# A nanobody against TNF alpha induced protein 2

The target is TNF alpha induced protein 2 from Boreoeutheria, possibly a single domain of it.

Target sequence: MHAHVSRSCLAPAPRTPGFKASRAGRELPPPPTVRAHSASPPPPQELMEAVHLHLVKEYIVRLSKRSLVLKTSEQQQQLAGHIQASADLIQRFCTQNGSPAAWLHHALPKLAEIIRLQDPSAIKIEVATYATWYPDFSKGHLSAILAIKGNLSSSEVKSIRSILDVSTGTHEPFKSLFSLIKVG

Starting nanobody: QVQLQESGGGLVQAGGSLRLSCAASGHTSSLIKMGWFRQAPGKEREFVGAIFLPIGLTSYADSVKDRFTISRDNAKNTVYLEMNNLKPEDTAVYYCAAEDGRNPWSLPTKDDYYWGQGTQVTVSS

This is the structural model for those sequences.
Amino acid sequence: MHAHVSRSCLAPAPRTPGFKASRAGRELPPPPTVRAHSASPPPPQELMEAVHLHLVKEYIVRLSKRSLVLKTSEQQQQLAGHIQASADLIQRFCTQNGSPAAWLHHALPKLAEIIRLQDPSAIKIEVATYATWYPDFSKGHLSAILAIKGNLSSSEVKSIRSILDVSTGTHEPFKSLFSLIKVG
Amino acid sequence: QVQLQESGGGLVQAGGSLRLSCAASGHTSSLIKMGWFRQAPGKEREFVGAIFLPIGLTSYADSVKDRFTISRDNAKNTVYLEMNNLKPEDTAVYYCAAEDGRNPWSLPTKDDYYWGQGTQVTVSS
Repeated sequence: MHAHVSRSCLAPAPRTPGFKASRAGRELPPPPTVRAHSASPPPPQELMEAVHLHLVKEYIVRLSKRSLVLKTSEQQQQLAGHIQASADLIQRFCTQNGSPAAWLHHALPKLAEIIRLQDPSAIKIEVATYATWYPDFSKGHLSAILAIKGNLSSSEVKSIRSILDVSTGTHEPFKSLFSLIKVG
Repeated sequence: QVQLQESGGGLVQAGGSLRLSCAASGHTSSLIKMGWFRQAPGKEREFVGAIFLPIGLTSYADSVKDRFTISRDNAKNTVYLEMNNLKPEDTAVYYCAAEDGRNPWSLPTKDDYYWGQGTQVTVSS
């Protein structure tokens, strides 16, 4: 699990207009030498939301495509810990730089929890919860995550996948996450 | 703005049964999961069981799986923990917890996770 992903995903070049996007005591006066007469950049919040989405999306893509199979609970718990740590880093970076995207907050932590859990009934509950939060989360996406858990039987995987047939989430998504993610 | 109130705790002899209730009030329509945790003196709080409210799917800790049952009464916004064949090691303060299912796009804070104040269960030998 050599992932330089979190470091390489975090480093957008600094931009001068970001000084004025902050609110709540992080606002700084612009430098007196700012002399850009260029086209207005997008607001820092919109830029940071796009960065936030990209980081979360690319992390999920890489997690889903590693062909990683972990056969023990301990290995799965270690991976879940790494995913959670990466989620914390992404959240802190994006929030500190003005991302308004609270909707991305649970995307990686809940996947980490699904990977950590061993009891199929507990996994079903968290999958159902996740599908409520991200209605574009599909059986294909779920299968890619469950493939990591090498100690699940074929019947357990089928049973967990069937939860997505009965999900009755009550709110509609405003924004796509998993629709942007292609899996096999 | 959800409040959880546990009730039904008490003293019971080993092998006995007890039913705990957790009544939710306030903006309860957004709750998607309720569960039970317990904490014995000198120990960390541990998971007991949970229910996914929209479809009644339940899960339990291994230590209680064949003895405890979670059920609900949607009309009363109440979840129950039915504890059978109680053992002295089940002695603990039992806490109800609830998870808000509102779209995370609007819920960045800890206010979306609620805890009750706990009810004591004591199992004597």

Residues are numbered sequentially along each chain, without an antibody numbering scheme. Every structure and outcome here is computed, and no binding has been measured.

The nanobody starts out against a largely helical surface. In CDR2, F52 lies on target I125, A128 and T129, L57 on K124 and I125, and I55 on V166, while S59 hydrogen-bonds to D119. In CDR1, I32 meets target T129 and K33 pairs with E126. CDR3 sets P104 against target W103 and W133, and W105 against P173 and F174. Binder E99 and framework K65 form salt bridges with target K110 and D119, respectively.

## 1. I32M, T58A, S59N, G101D

This mutant is predicted to bind much more weakly than the starting design. M32 moves from target T129 to T132, N59 lacks the serine's hydrogen bonds to D119 and the A122 backbone, and binder K65 loses its salt bridge. A58 remains peripheral, while D101 meets target W133. The lost polar contacts may matter, but no mutation is isolated.

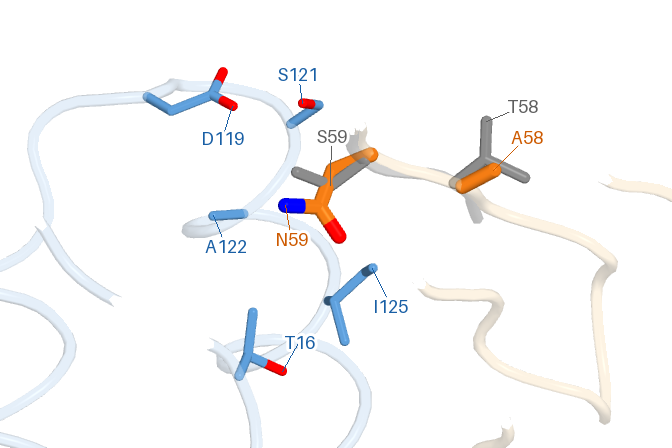
S59N and T58A near target D119, S121 and I125, with the old binder laid onto the new pose (old side chains gray, new orange, target residues blue). Dashes in these pictures mark polar contacts in a single prediction; a bond that most other predictions lack is treated as absent in the text.

## 2. I32F, F52Y, I55D, N103L

Far weaker binding is predicted, and the nanobody finds no reliable placement. Position 103 was marginal, but the other mutations alter nonpolar contacts: I32F adds bulk by target T129, F52Y adds a hydroxyl near I125 and A128, and I55D brings charge to V166. Any of these could disrupt the fit.

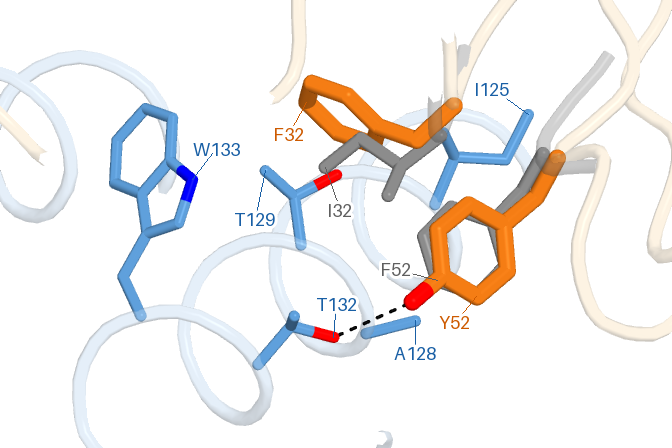
F52Y and I32F with target I125, A128, T129 and T132.

## 3. F52L, E99R, P104R, W105Y

The mutant is expected to bind far more weakly, with its orientation uncertain. It gives up the F52 ring, reverses the charge that paired with target K110, and replaces the CDR3 residues lying on target W103, W133 and P173. Their separate costs are unknown.

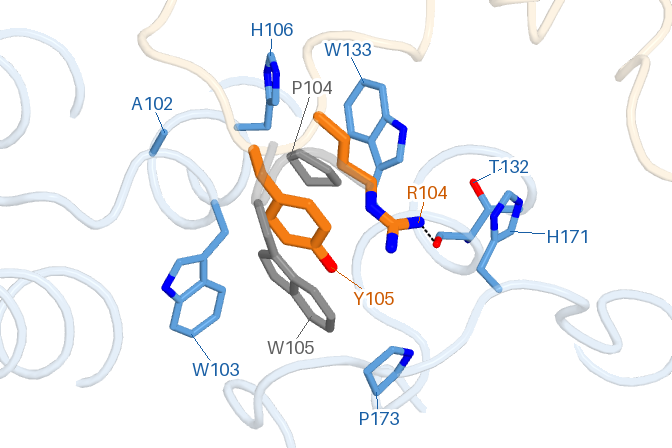
P104R and W105Y with target W103, W133 and P173.

## 4. K33R, F52I, I55L, E99G

Predicted binding is much weaker, and no dependable complex emerges. R33 keeps the charge that faced target E126, and I52 and L55 stay hydrophobic, but all change shape. G99 also removes the partner of target K110. Preserving chemical class may not be enough on this surface.

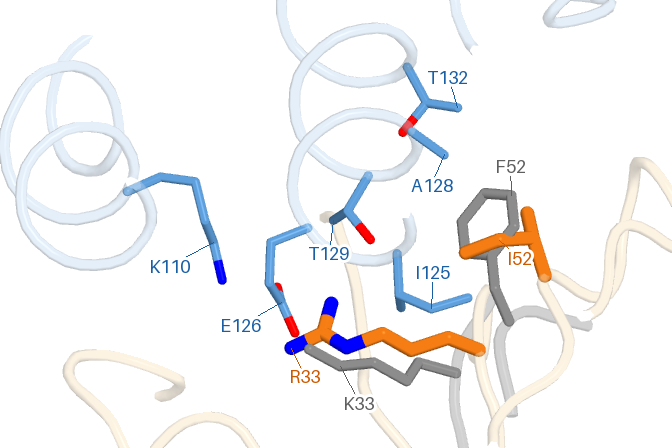
K33R and F52I with target I125, E126 and T129.

## 5. T58Q, P104T, L107S, Y113D

This combination is predicted to bind more tightly and becomes the current lead, with all its mutations carried forward. The new side chains do little directly: Q58 grazes target S121 and I125, T104 leaves the tryptophans and only brushes A102, and S107 and D113 make no lasting contact.

The pose shifts, however, bringing binder I32 onto target T132 and binder F52 and P54 onto T168, while the K65 salt bridge disappears. Better seating of CDR1 and CDR2 is a plausible source of the gain.

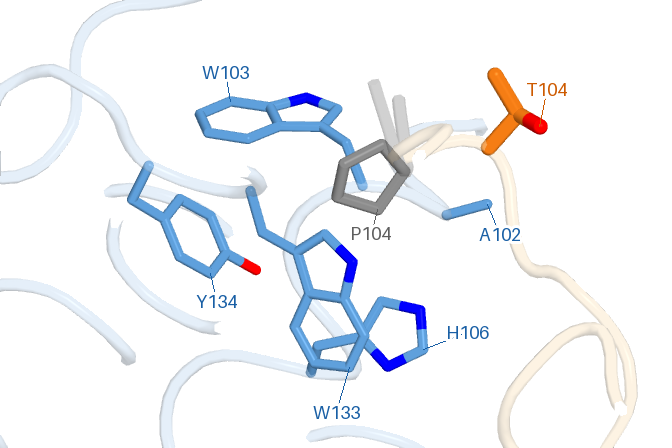
P104T with target A102, W103 and W133.

## 6. K33D, F52L, L57T, D113I

Against the current lead, binding is computed to be far weaker, with no trustworthy pose. D33 would offer an acid to target E126 in place of a complementary lysine. L52 and T57 reduce the nonpolar surface that covered target I125, A128 and I163. Position 113 had no stable contact to lose.

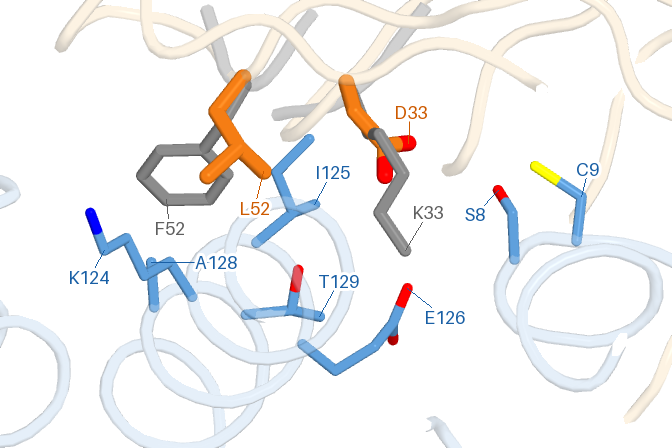
K33D and F52L, laid onto the earlier pose, with target I125, E126 and T129.

## 7. S59N, D100L

The mutant is predicted to bind about as tightly as the current lead, which stays. N59 retains contact with target S121 and A122 but drops the hydrogen bond to D119, and L100, like the aspartate, only skims W133. That hydrogen bond seems dispensable here, so S59N may not explain the first mutant's decline.

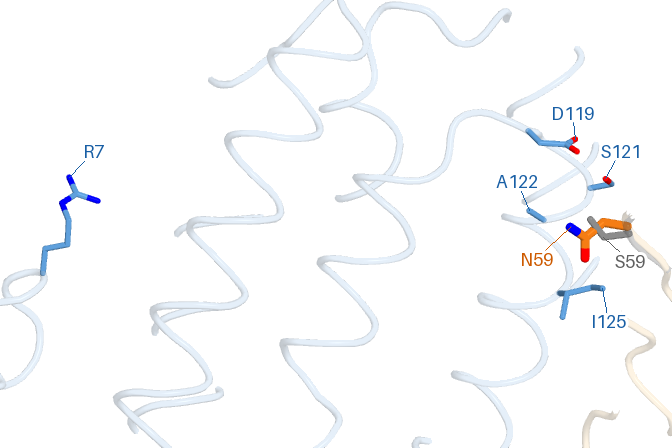
S59N with target D119, S121 and A122.

## 8. G101E, K110A, D111T, D113N

Weaker binding is predicted. Where glycine made only glancing contact, E101 hydrogen-bonds to target H171 and, through its backbone, to W133. Binder positions 110, 111 and 113 remain largely clear of the target. The pose shifts and binder I32 leaves target T132, a loss that the new bonds may not repay.

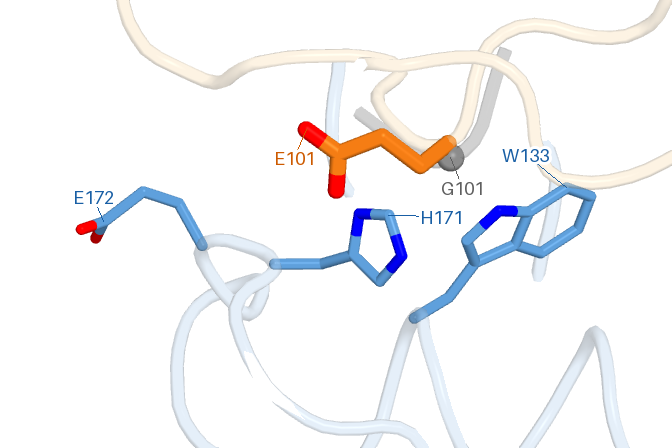
G101E with target W133 and H171.

## 9. A50F, G101R

This pair is expected to bind much more weakly. Despite their size, F50 only grazes target I125 and R101 only grazes W133. Binder K65 regains its salt bridge, but P54 leaves target T168 and R102 leaves E172. The added bulk may unseat the loops, though the contacts hardly explain so large a decline.

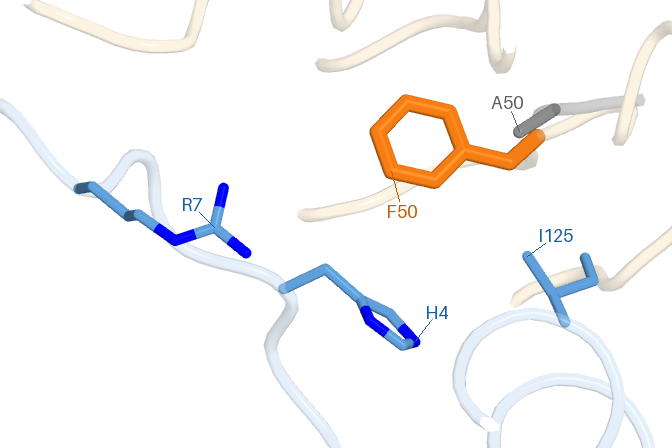
A50F with target H4, R7 and I125.

## 10. F52W, G101H, R102E, D113S

The prediction is for far weaker binding, without a settled pose. Tryptophan may be too large for the place F52 occupies among target I125, A128, T129 and T168. E102 could also repel target E172, which the arginine touched, and H101 replaces a flexible glycine, so the cause remains open.

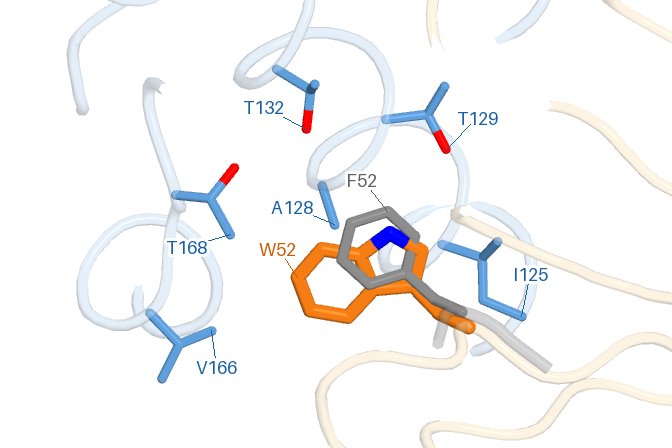
F52W with target I125, A128, T129 and T168.

## 11. I32P, S59Y

Modelled binding becomes much weaker. P32 keeps target T129 but loses T132, and Y59 rests against D119 without the serine's hydrogen bond. Binder L57 also slips off target I163. Since mutant 7 tolerates losing that bond, the proline's constraint on CDR1 or the tyrosine's bulk is a likelier cause.

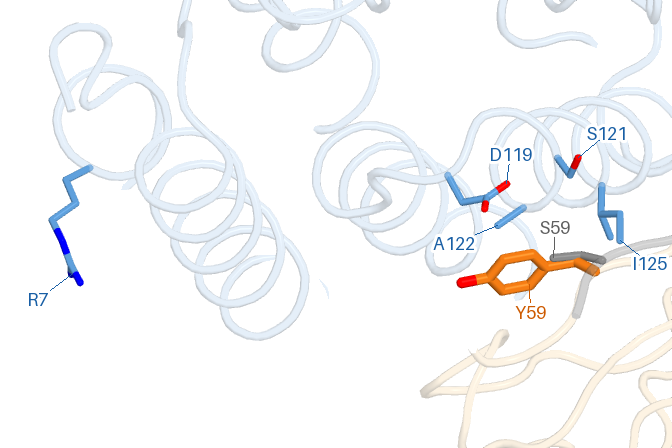
S59Y with target D119, S121 and A122.

## 12. K33S, P54S, A98R, N103V

Predicted binding is essentially unchanged, and the current lead is kept. S33 gives up the salt bridge to target E126 but also escapes the like charge of target K110. S54 hydrogen-bonds to the target's T168 backbone, the V103 backbone bonds to target K110, and R98 makes no persistent contact. Because the pose is different, K33 may still matter in the lead's arrangement.

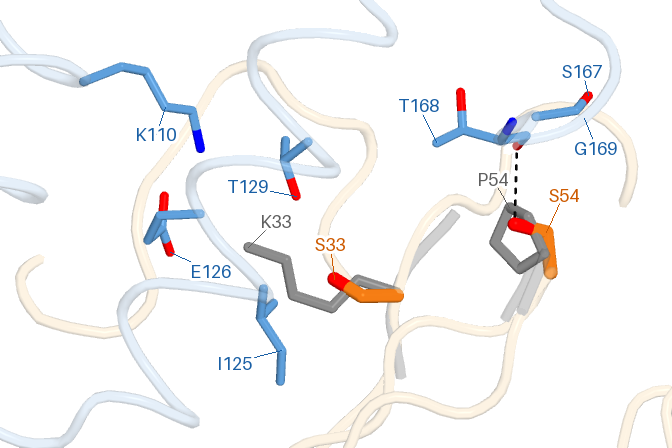
K33S and P54S with target K110, E126 and T168.

## 13. P54K, A97E

Tighter binding is predicted, and both mutations pass into the current lead. K54 touches target T168 less than proline did, and E97, like alanine, has no stable contact. As the pose shifts, binder E99 eases off target W133 and R102 leaves E172. The contacts do not explain the gain; an effect on loop conformation is possible.

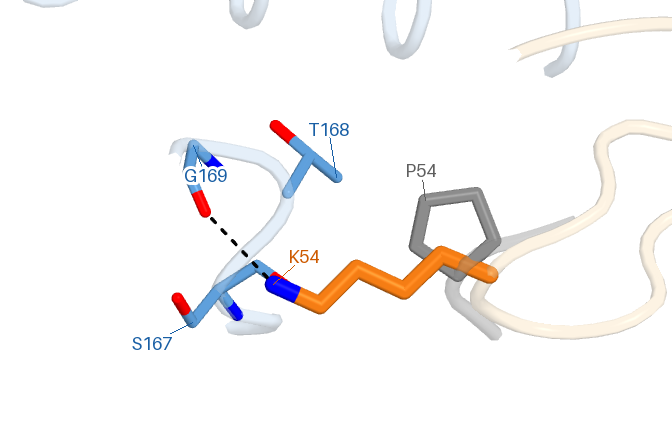
P54K with target S167, T168 and G169.

## 14. N103L, K110E

The mutant is expected to bind about as well as the current lead and is not adopted. Whereas N103 had no lasting contact, L103 nestles against target W103, H106, W133 and Y134. Binder E110 merely brushes target R7 and C9. Leucine suits an aromatic patch chemically, yet this pair yields no net benefit.

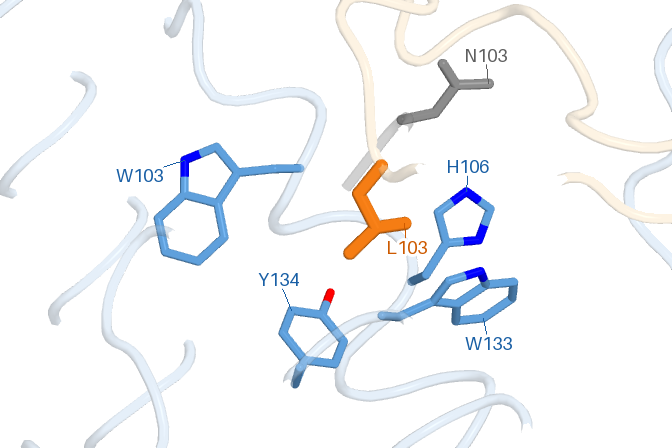
N103L with target W103, H106, W133 and Y134.

## 15. L57F, R102Y, T104R, D113Y

Binding is predicted to be far weaker, and the placement becomes unreliable. Only L57 had steady contacts, with target K124, I125 and I163. A rigid ring may fit there poorly, although the CDR3 mutations could equally disturb their own loop.

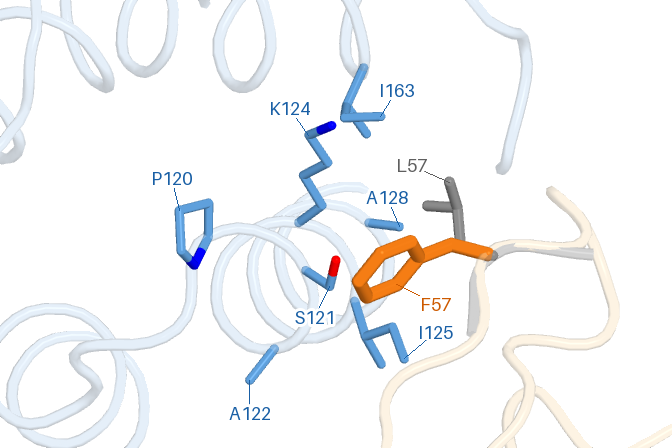
L57F, laid onto the earlier pose, with target K124, I125 and I163.

## 16. E99R, N103L

Much weaker binding is computed for this pair. L103 makes the same aromatic contacts as in mutant 14, which points toward E99R. The glutamate touched the target only lightly, while arginine gains a salt bridge to E126 and a hydrogen bond to T129 but approaches the positive target K110. Binder L57 loses target K124, and S59 loses A122. Repulsion and a displaced CDR2 may outweigh the new bonds.

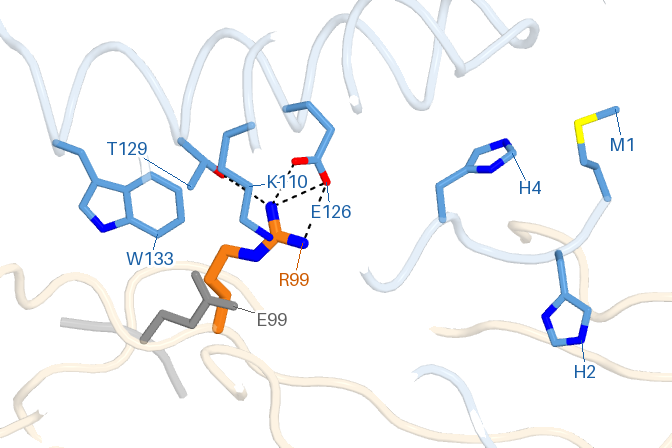
E99R with target K110, E126, T129 and W133.

## 17. Q58Y, R102K, N103Y, W105I

This mutant is predicted to bind far more weakly, and no convincing pose is found. Q58 only skirted target S121 and I125, W105 lightly touched target W103 and W133, and binder R102 and N103 had no steady partners. Lost contacts therefore explain little, and a change in CDR3 shape may be responsible.

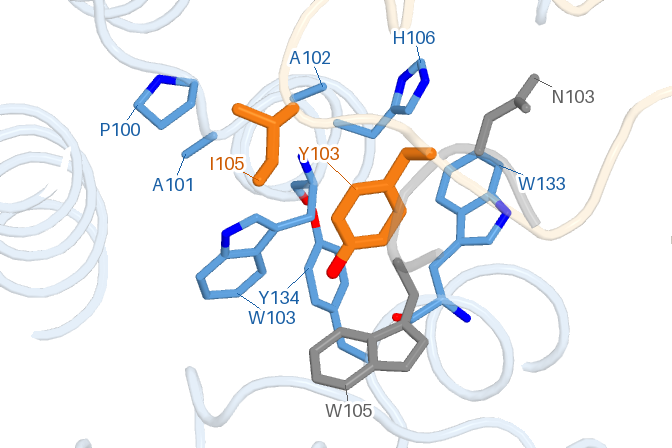
W105I and N103Y, laid onto the earlier pose, with target W103, H106 and W133.

## What this target wants from a binder

The best design is mutant 13, which carries P54K, T58Q, A97E, P104T, L107S and Y113D. It has a confidently modelled interface and is predicted to bind more tightly than the start.

Final sequence: QVQLQESGGGLVQAGGSLRLSCAASGHTSSLIKMGWFRQAPGKEREFVGAIFLKIGLQSYADSVKDRFTISRDNAKNTVYLEMNNLKPEDTAVYYCEAEDGRNTWSSPTKDDDYWGQGTQVTVSS

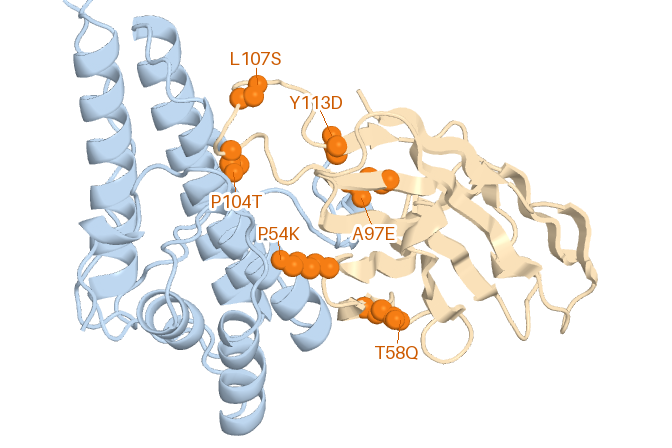
The final complex, with the target pale blue, the binder pale orange and side chains that differ from the start as orange spheres.

The predictions favor keeping a hydrophobic core: binder F52 on target I125, A128 and T129, L57 on K124, I125 and I163, I55 on V166, and I32 on T129 and T132. Every mutant altering one of these is predicted to bind much more weakly, though always with other mutations present.

Around that core, the favored design pairs binder K33 with target E126 and the small, polar S59 with D119, although both bonds can be lost in some settings. CDR3 adds hydrogen bonds from the D100 backbone to target W133 and from D112 to H106.

The predictions argue against arginine at binder position 99, near target K110, and against combinations that replace G101 or add aromatic bulk to CDR2. Both improvements come from polar or charged substitutions outside the core that make little direct contact. What appears to count is how well the core stays seated, since new contacts elsewhere do not by themselves bring tighter predicted binding.